# Shaping a nanobody against a cytidyltransferase-like protein

The surface our nanobody covered was a largely hydrophobic patch of strand and loop, bordered by helices rich in charged side chains. It belonged to a cytidyltransferase-like domain-containing protein from Eubacteriales. All the structures and binding outcomes here came from computation, and none was measured.

The target: MAKKFLGTVILPGMFDPVTTGHMNSLKYLSERSDKVYAVIMTLKSEEQNRWIPSETMKRLIEAAIADEKLDNVSVYIESEGWLAHSIETLGADGVARSFHPTINIEKEVELIQSVIELGIPLHLIPSHLELRSSHIRWLSEEQLMDEFKEQVPASVYRYIQENIG

The starting nanobody: EVQLVESGGGVVQPGGSLRLSCAASGFPVGGYVMYWYRQAAGIERELIASINPKGTITYVDSVKGRFTISRDNSENTMYLQMNSLRAEDTGLYYCARQLDDDYVWLRDYDYWGQGTLVTVSS

Predicted complex (target, then binder):
């Protein structure tokens, strides 16, 4: 039986696009939390720089959530761009982060420090070795659609095929 | 390894033109938001132009109509064409790359070039 150990937890990210790795993290959190929010971090001034608009991405993630039957997972768009704003608005008990041991360790420490300084628990959760969103964007630009088909939810792959690729 | 190398700076008279280049390695310029910044003596760096993967471009008001950002994905290079240069355009010009998605809330740029100096003197 899934425990409510984590309470209300947020998973912040750019999600441009969301990946199967992100969905696996949301599933992991869903099983251990009362409520999970996937928080799309964007500034209003940077929204035009998104590959997929944040409102569109929200709908695509919601479709993926429904496909996986994650009843306690919702999507929130953080347009003020501050993690602290999301924590307060959503009543978060903690922030989750997929810790990837082979990435830039100095930057990872800086990120962890920034969350800890907000005075809220940081939950480091298992990560999977998968393509990053930036690499998926690059593969799409190079018309290598098959290279990332299994790395994004079906709803996202279809959207990219029909609207970008 | 991610590297950005600016070039094309120099000394030019008011009203003149320069073309700056930002040669990138270790990543494709077309896959990230790319920026031009400038820094005059004693002032913080100022964002002046950006281009995103879709080709959407922004400029700060003080350079609109005079500066043009572009990129050439086959050369993996971003450019800044600067026309109608003014004395206040004098400064060190940097290119920068968008942070990786995983660090987006740190609101800092990890990847900067060394800068190329533009001097507009009468």
């Amino acid at each position: 039986m899934a425990k409510k150990f984590l309470g209300t937890v947020i998973l912040p990210g750019m999600f441009d696009p969301v990946t199967t790795g992100h969905m696996n993290s949301l599933k992991y959190l869903s099983e251990r939390s009362d409520k999970v929010y996937a928080v799309i971090m964007t500034l209003k001034s940077e929204e035009q720089n998104r590959w997929i608009p944040s409102e569109t991405m929200k709908r695509l993630i919601e479709a993926a959530i429904a496909d996986e039957k994650l009843d306690n997972v919702s999507v929130y768009i953080e347009s003020e761009g501050w993690l602290a704003h999301s924590i307060e608005t959503l009543g978060a008990d903690g922030v989750a982060r997929s810790f990837h041991p082979t990435i830039n360790i100095e930057k990872e420490v800086e990120l962890i420090q920034s969350v800890i300084e907000l005075g809220i628990p940081l939950h480091l959760i298992p990560s999977h070795l998968e393509l990053r969103s930036s690499h998926i964007r690059w593969l799409s630009e190079e018309q290598l659609m098959d290279e990332f088909k299994e790395q994004v939810p079906a709803s996202v792959y279809r959207y990219i095929q029909e609207n970008i690729g | 390894e991610v590297q950005l190398v600016e070039s094309g700076g120099g000394v030019v008279q008011p009203g003149g033109s320069l073309r700056l280049s930002c040669a990138a390695s270790g990543f494709p310029v077309g896959g990230y938001v790319m920026y031009w910044y400038r820094q005059a003596a004693g002032i913080e760096r100022e964002l002046i132009a950006s281009i995103n993967p879709k080709g959407t471009i922004t400029y700060v008001d003080s350079v609109k109509g005079r500066f043009t950002i572009s990129r050439d994905n086959s050369e993996n290079t971003m450019y800044l064409q600067m026309n109608s240069l003014r004395a206040e355009d004098t400064g060190l010009y940097y290119c920068a790359r968008q942070l990786d998605d995983d660090y987006v809330w740190l609101r800092d740029y990890d990847y900067w070039g060394q800068g190329t100096l533009v001097t507009v003197s009468s």

Numbering ran sequentially along each chain, without an antibody scheme. Each variant carried swaps in the binder and was compared with its parent, the best design so far.

## 1. Gln98→Ile/Arg107→Ser

We began in CDR3. Gln98 grazed target Met14 and Arg137, while Arg107 lay against target Leu43 and hydrogen-bonded to the Gly81 backbone. The pair was predicted to be damaging and was dropped. No reliable pose emerged, but serine was probably too short to replace arginine's contacts.

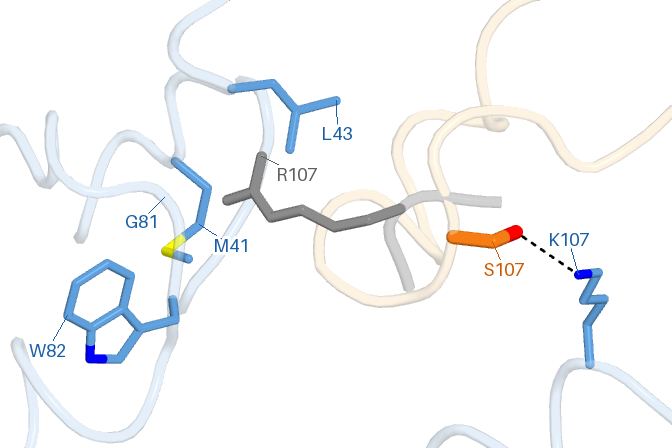
Arg107→Ser near target Leu43 and Gly81, with the old side chain gray, the new one orange and target residues blue. These views use one predicted model apiece and draw its polar contacts as dashes; only those that persist from model to model count as bonds in the text.

## 2. Asp102→Glu/Trp105→Phe

Asp102 made a backbone hydrogen bond to target Arg97 and a salt bridge with Arg132; Trp105 touched target Pro12 and Leu111. The modelled interaction got stronger, and both swaps were carried forward. Glu102 kept only the hydrogen bond, while Phe105 added target Met41 and Leu83 to its neighbours. Broader hydrophobic contact may have helped, though neither swap was tested alone.

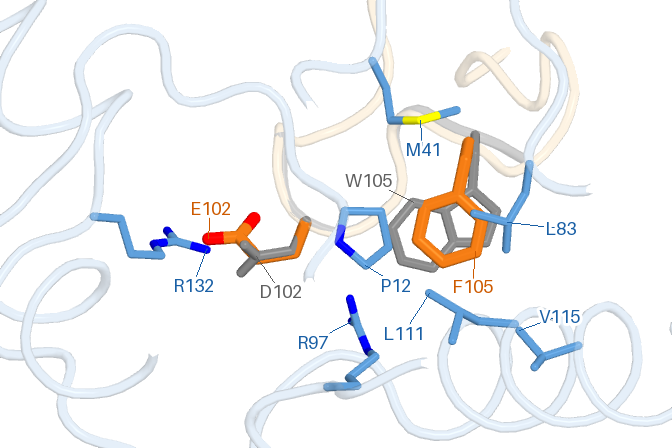
Trp105→Phe/Asp102→Glu among target Pro12, Met41, Arg97 and Arg132.

## 3. Asp101→Glu/Glu102→Asp/Tyr103→Phe/Phe105→Trp

Besides reversing the previous pair, this variant altered Asp101, salt-bridged to target Arg137, and Tyr103, hydrogen-bonded to target Glu108 and the Asn104 backbone. It was a poorer predicted binder, with no dependable pose. Losing tyrosine's hydroxyl was one possible cause.

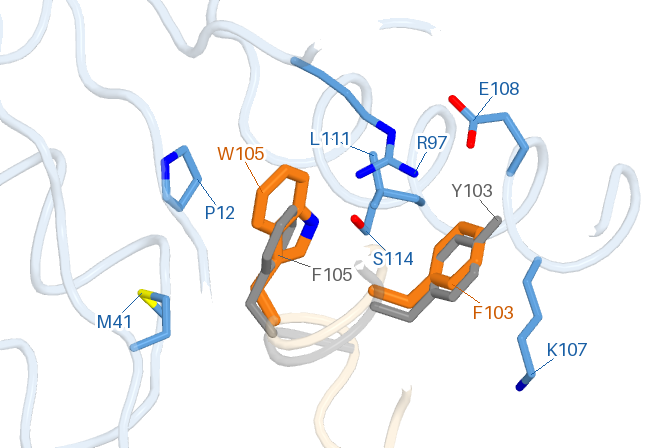
Phe105→Trp/Tyr103→Phe beside target Pro12, Glu108 and Leu111.

## 4. Asn52→Asp/Tyr103→Ser

Asn52, in CDR2, brushed target Gln48 and Asn49; the Tyr103 ring rested on target Arg97, Lys107, Glu108 and Leu111. The swaps were predicted to be strongly deleterious. The pose was uncertain, but serine could hardly have covered the same surface.

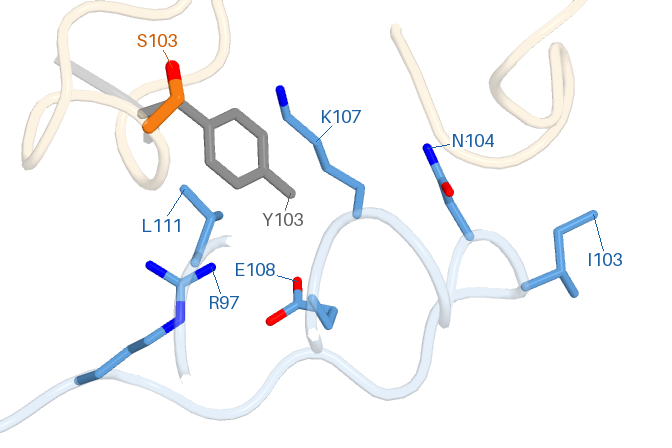
Tyr103→Ser facing target Arg97, Lys107, Glu108 and Leu111.

## 5. Val33→Asn/Gln98→Leu

Val33, in CDR1, sat against target Asn49, and Gln98 skimmed target Met14. By the model, this variant was far less likely to bind and could not be placed reliably. Such modest contacts did not explain so large a loss.

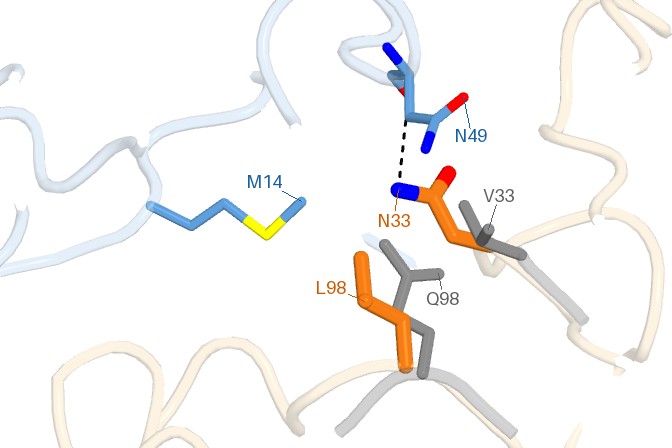
Val33→Asn/Gln98→Leu near target Met14 and Asn49.

## 6. Val33→Ser/Tyr103→Leu/Val104→Pro/Phe105→Trp

Val33 met target Asn49, while the three CDR3 residues spanned the central patch, with Val104 against target Gly13, Met14 and Met41. The modelled interaction got much weaker, leaving no convincing pose. Proline may have distorted the loop tip, and leucine lacked tyrosine's hydrogen-bonding group.

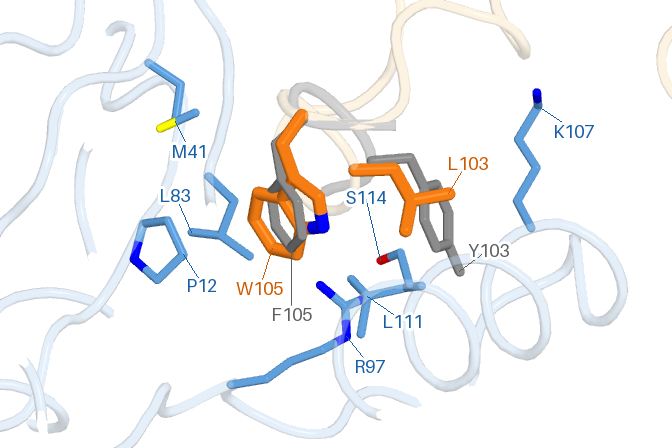
Phe105→Trp/Tyr103→Leu among target Pro12, Met41, Lys107 and Leu111.

## 7. Tyr35→Val/Val104→Leu/Leu106→Phe/Tyr109→Glu

Tyr35 hydrogen-bonded to target Glu46, Val104 nestled by target Gly13, Leu106 touched target Glu110 and Leu111, and Tyr109 grazed target Lys107 and Glu110. The set was predicted to be severely damaging. Without a trustworthy pose, crowding by the larger residues at 104 and 106 remained a guess.

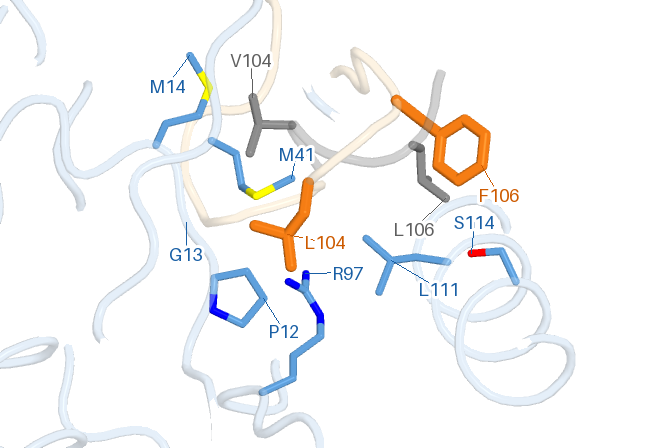
Val104→Leu/Leu106→Phe beside target Gly13, Met14, Met41 and Leu111.

## 8. Pro53→Ile/Ile57→Thr/Leu99→Pro/Asp110→Leu

Of these CDR2 and CDR3 residues, only Leu99 had a steady partner, target Lys107. The combination was predicted to be beneficial and became the best design so far. Ile53 reached target Arg137 and Glu141; the other three made no lasting contact. Elsewhere, binder Pro28, Tyr32 and Asn52 gained contacts with target Trp138, Ser134 and Asn49, respectively. Perhaps the loops settled differently, but no single swap could take the credit.

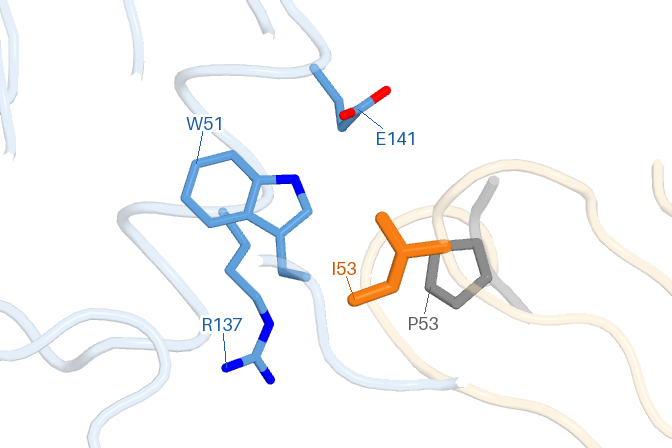
Pro53→Ile near target Trp51, Arg137 and Glu141.

## 9. Tyr32→Asn/Leu106→Asp

Tyr32 hydrogen-bonded to target Ser134, and Leu106 leaned on target Lys107, Glu110 and Leu111. The result was a poorer predicted binder. Asn32 scarcely reached its partner and Asp106 disengaged, although binder Asp100 gained a salt bridge with target Arg132. A carboxylate probably suited the target's neighbouring leucine and glutamate poorly.

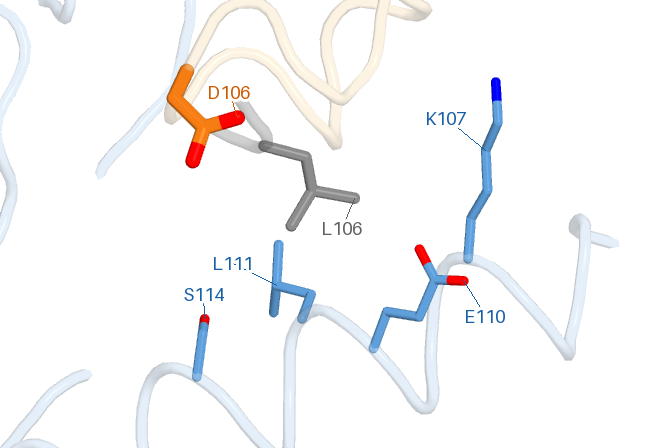
Leu106→Asp facing target Lys107, Glu110 and Leu111.

## 10. Gly30→Leu/Gly31→Val/Tyr35→His/Phe105→Trp

Both CDR1 glycines brushed target Trp138, Tyr35 bonded to target Glu46, and Phe105 touched target Pro12, Met41 and Leu111. The modelled interaction got weaker. Leu30 reached target Glu141, Val31 engaged target Arg137 and Trp138, and Trp105 added target Leu83, but His35 and binder Ile53 lost their contacts. The bulkier CDR1 may have displaced Ile53.

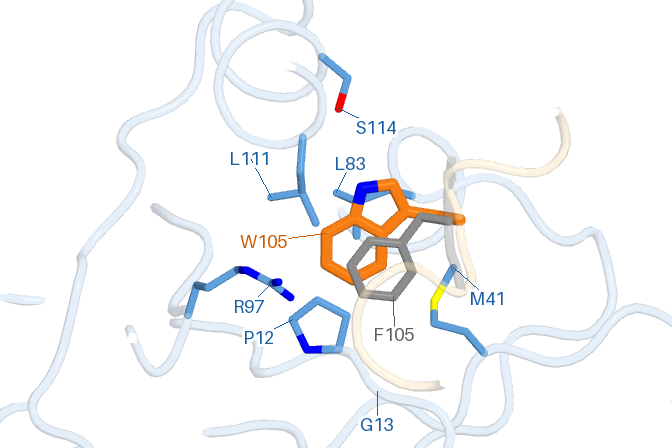
Phe105→Trp among target Pro12, Met41, Leu83 and Leu111.

## 11. Gly30→Ile/Gly31→Ala/Val33→Ile/Lys54→Arg

The glycines skimmed target Trp138, Val33 met target Asn49, and Lys54 hydrogen-bonded to the target's Trp51 backbone. These swaps were predicted to be deleterious. Packing against target Trp138 and Ile164 increased, but that hydrogen bond vanished, as did one from binder Asn52 to target Gln48. Extra packing apparently failed to compensate.

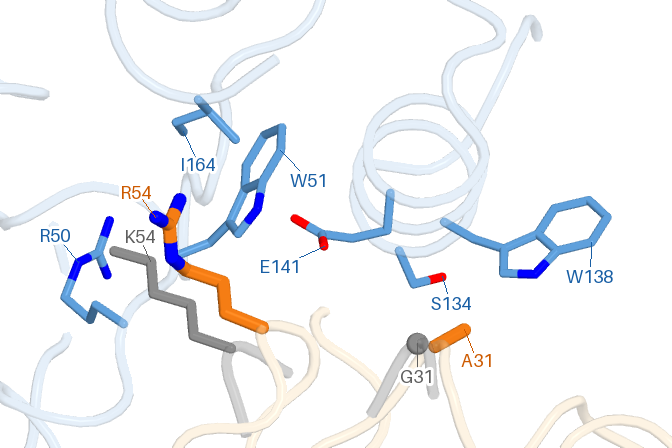
Lys54→Arg/Gly31→Ala near target Trp51, Trp138 and Ile164.

## 12. Lys54→Tyr/Tyr111→Trp

Lys54 held target Trp51, while Tyr111, in CDR3, just reached target Lys107. The model made this variant much less likely to bind. Yet Tyr54 kept the backbone bond and added target Ile164, and Trp111 rested on target Lys107. Binder Ile53 lost target Glu141, which hardly explained the size of the drop.

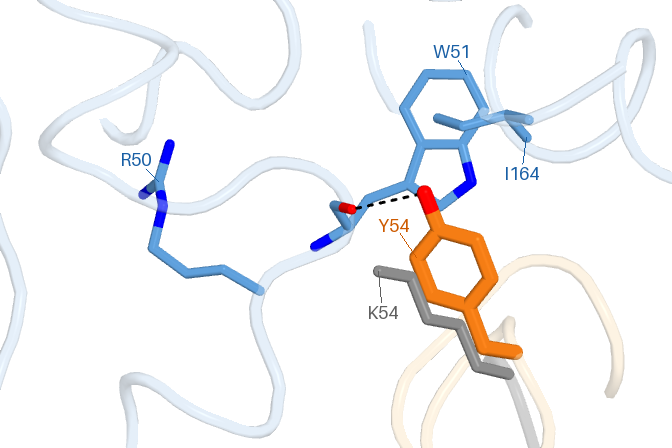
Lys54→Tyr beside target Arg50, Trp51 and Ile164.

## 13. Tyr103→Leu/Phe105→Trp

Tyr103 hydrogen-bonded to target Asn104 and Glu108; Phe105 occupied the target's hydrophobic patch. The pair was predicted to be damaging. Trp105 spread further, reaching target Leu83, Val95, Arg97 and Val115, but Leu103 made neither hydrogen bond, which seemed the likelier cost.

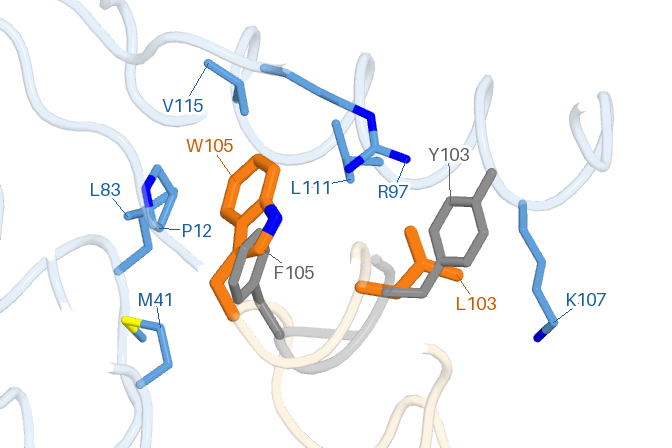
Phe105→Trp/Tyr103→Leu among target Leu83, Lys107, Leu111 and Val115.

## 14. Gln98→Arg/Asp101→Glu/Tyr103→Phe/Phe105→Trp

Gln98 and Asp101 lay by target Met14 and Arg137, Tyr103 bonded to target Glu108, and Phe105 covered target Pro12. The modelled interaction got far weaker, with no settled pose. A new positive charge near target Arg137 may have compounded the missing hydroxyl.

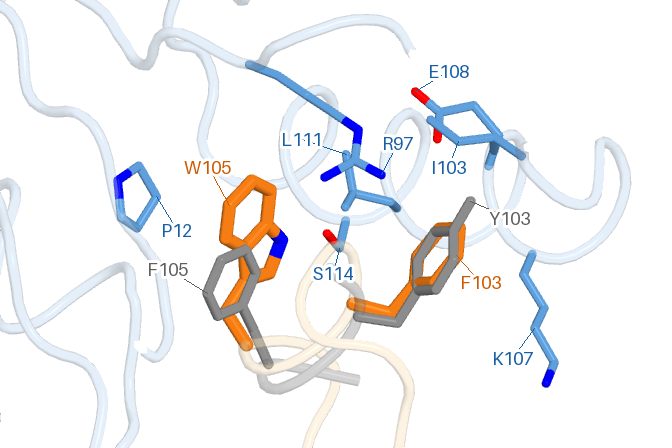
Phe105→Trp/Tyr103→Phe near target Pro12, Lys107, Glu108 and Leu111.

## 15. Asn52→Ser/Tyr109→Arg

Asn52 hydrogen-bonded to target Asn49 and the Gln48 backbone, while Tyr109 brushed target Lys107. This was a poorer predicted binder. Neither replacement held a steady contact, and serine was probably too short to reach asparagine's partners.

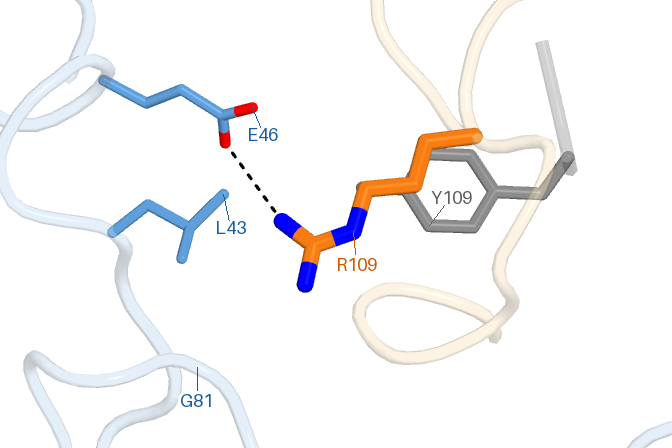
Tyr109→Arg shown with target Leu43, Glu46 and Gly81.

## 16. Asp100→Lys/Glu102→Phe

Asp100 had no steady partner, but Glu102 bonded to target Arg97 and, in this parent, formed a salt bridge with target Arg132. The swaps were predicted to be highly deleterious. No pose was reliable, though removing two acids and adding a base plausibly suited those arginines badly.

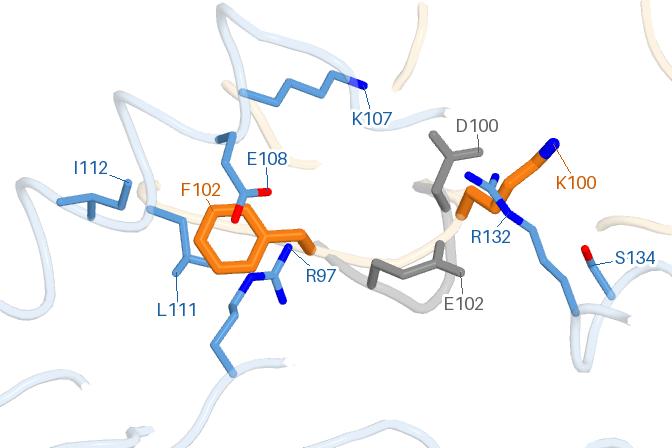
Glu102→Phe/Asp100→Lys laid onto the earlier design's pose, near target Arg97, Lys107 and Arg132.

## 17. Asp101→Tyr/Tyr103→Glu

Asp101 paired with target Arg137, and Tyr103 with target Glu108. By the model, binding became far less likely, and the pose was unresolved. The swaps presumably broke a salt bridge while bringing two acids together.

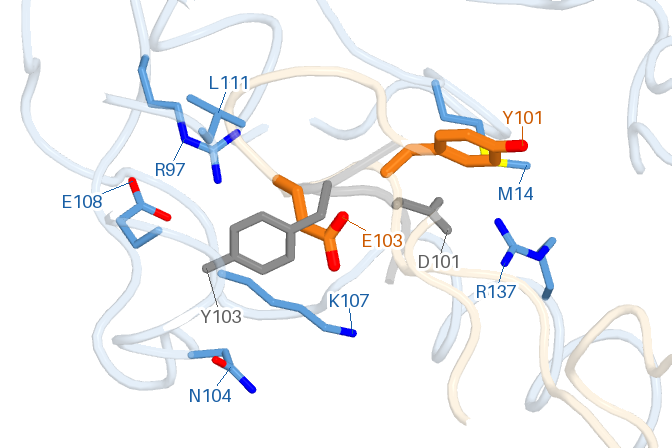
Asp101→Tyr/Tyr103→Glu laid onto the earlier design's pose, near target Met14, Glu108 and Arg137.

## 18. Ile53→Pro/Phe105→Trp

Ile53 touched target Arg137 and Glu141; Phe105 touched target Pro12, Met41 and Leu111. Restoring both starting residues was predicted to be advantageous, and they were kept. Pro53 lay against target Trp51 and Arg137, and Trp105 hydrogen-bonded to target Ser114. Binder Gly31 and Ser50 gained hydrogen bonds to target Arg137 and Asn49, while Asn52 lost its bond to target Gln48. Tryptophan had also appeared in losing variants, so any benefit from it probably depended on its surroundings.

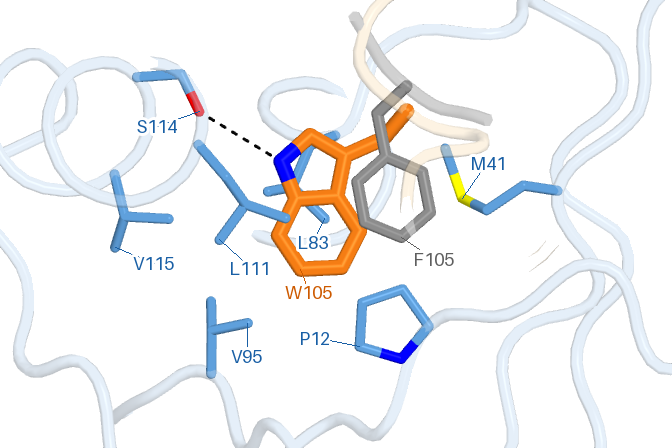
Phe105→Trp among target Pro12, Leu83, Leu111 and Ser114.

## What this target wanted

Variant 18 was the overall best, a far better predicted binder than the start: EVQLVESGGGVVQPGGSLRLSCAASGFPVGGYVMYWYRQAAGIERELIASINPKGTTTYVDSVKGRFTISRDNSENTMYLQMNSLRAEDTGLYYCARQPDDEYVWLRDYLYWGQGTLVTVSS

It retained Ile57→Thr/Leu99→Pro/Asp102→Glu/Asp110→Leu. Of these, only Glu102 steadily touched the target, suggesting that some of the gain was indirect.

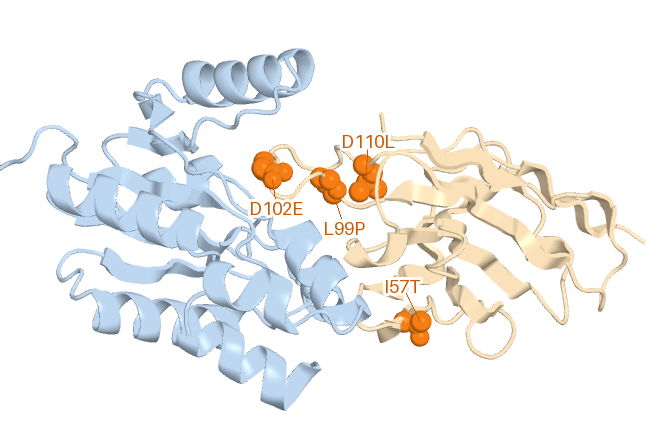
The final complex, target pale blue and binder pale orange, with side chains that differ from the start as orange spheres.

Because swaps always came in groups, the lessons for single positions were inferences. Above all, the predictions favored a CDR3 with acids at 101 and 102, facing target Arg137 and Arg132, and tyrosine at 103, offering a ring for packing and a hydroxyl for target Glu108. A hydrophobic tip followed: compact valine at 104, an aromatic at 105 (tryptophan in the best design) and leucine at 106.

Around the edge, they favored binder glycines at 30 and 31, valine at 33, and hydrogen bonds from Tyr32, Tyr35, Asn52 and Lys54. They went against variants that removed the CDR3 acids, put charge into the hydrophobic tip, enlarged the CDR1 glycines, or gave up tyrosine's hydrogen bonds for extra packing.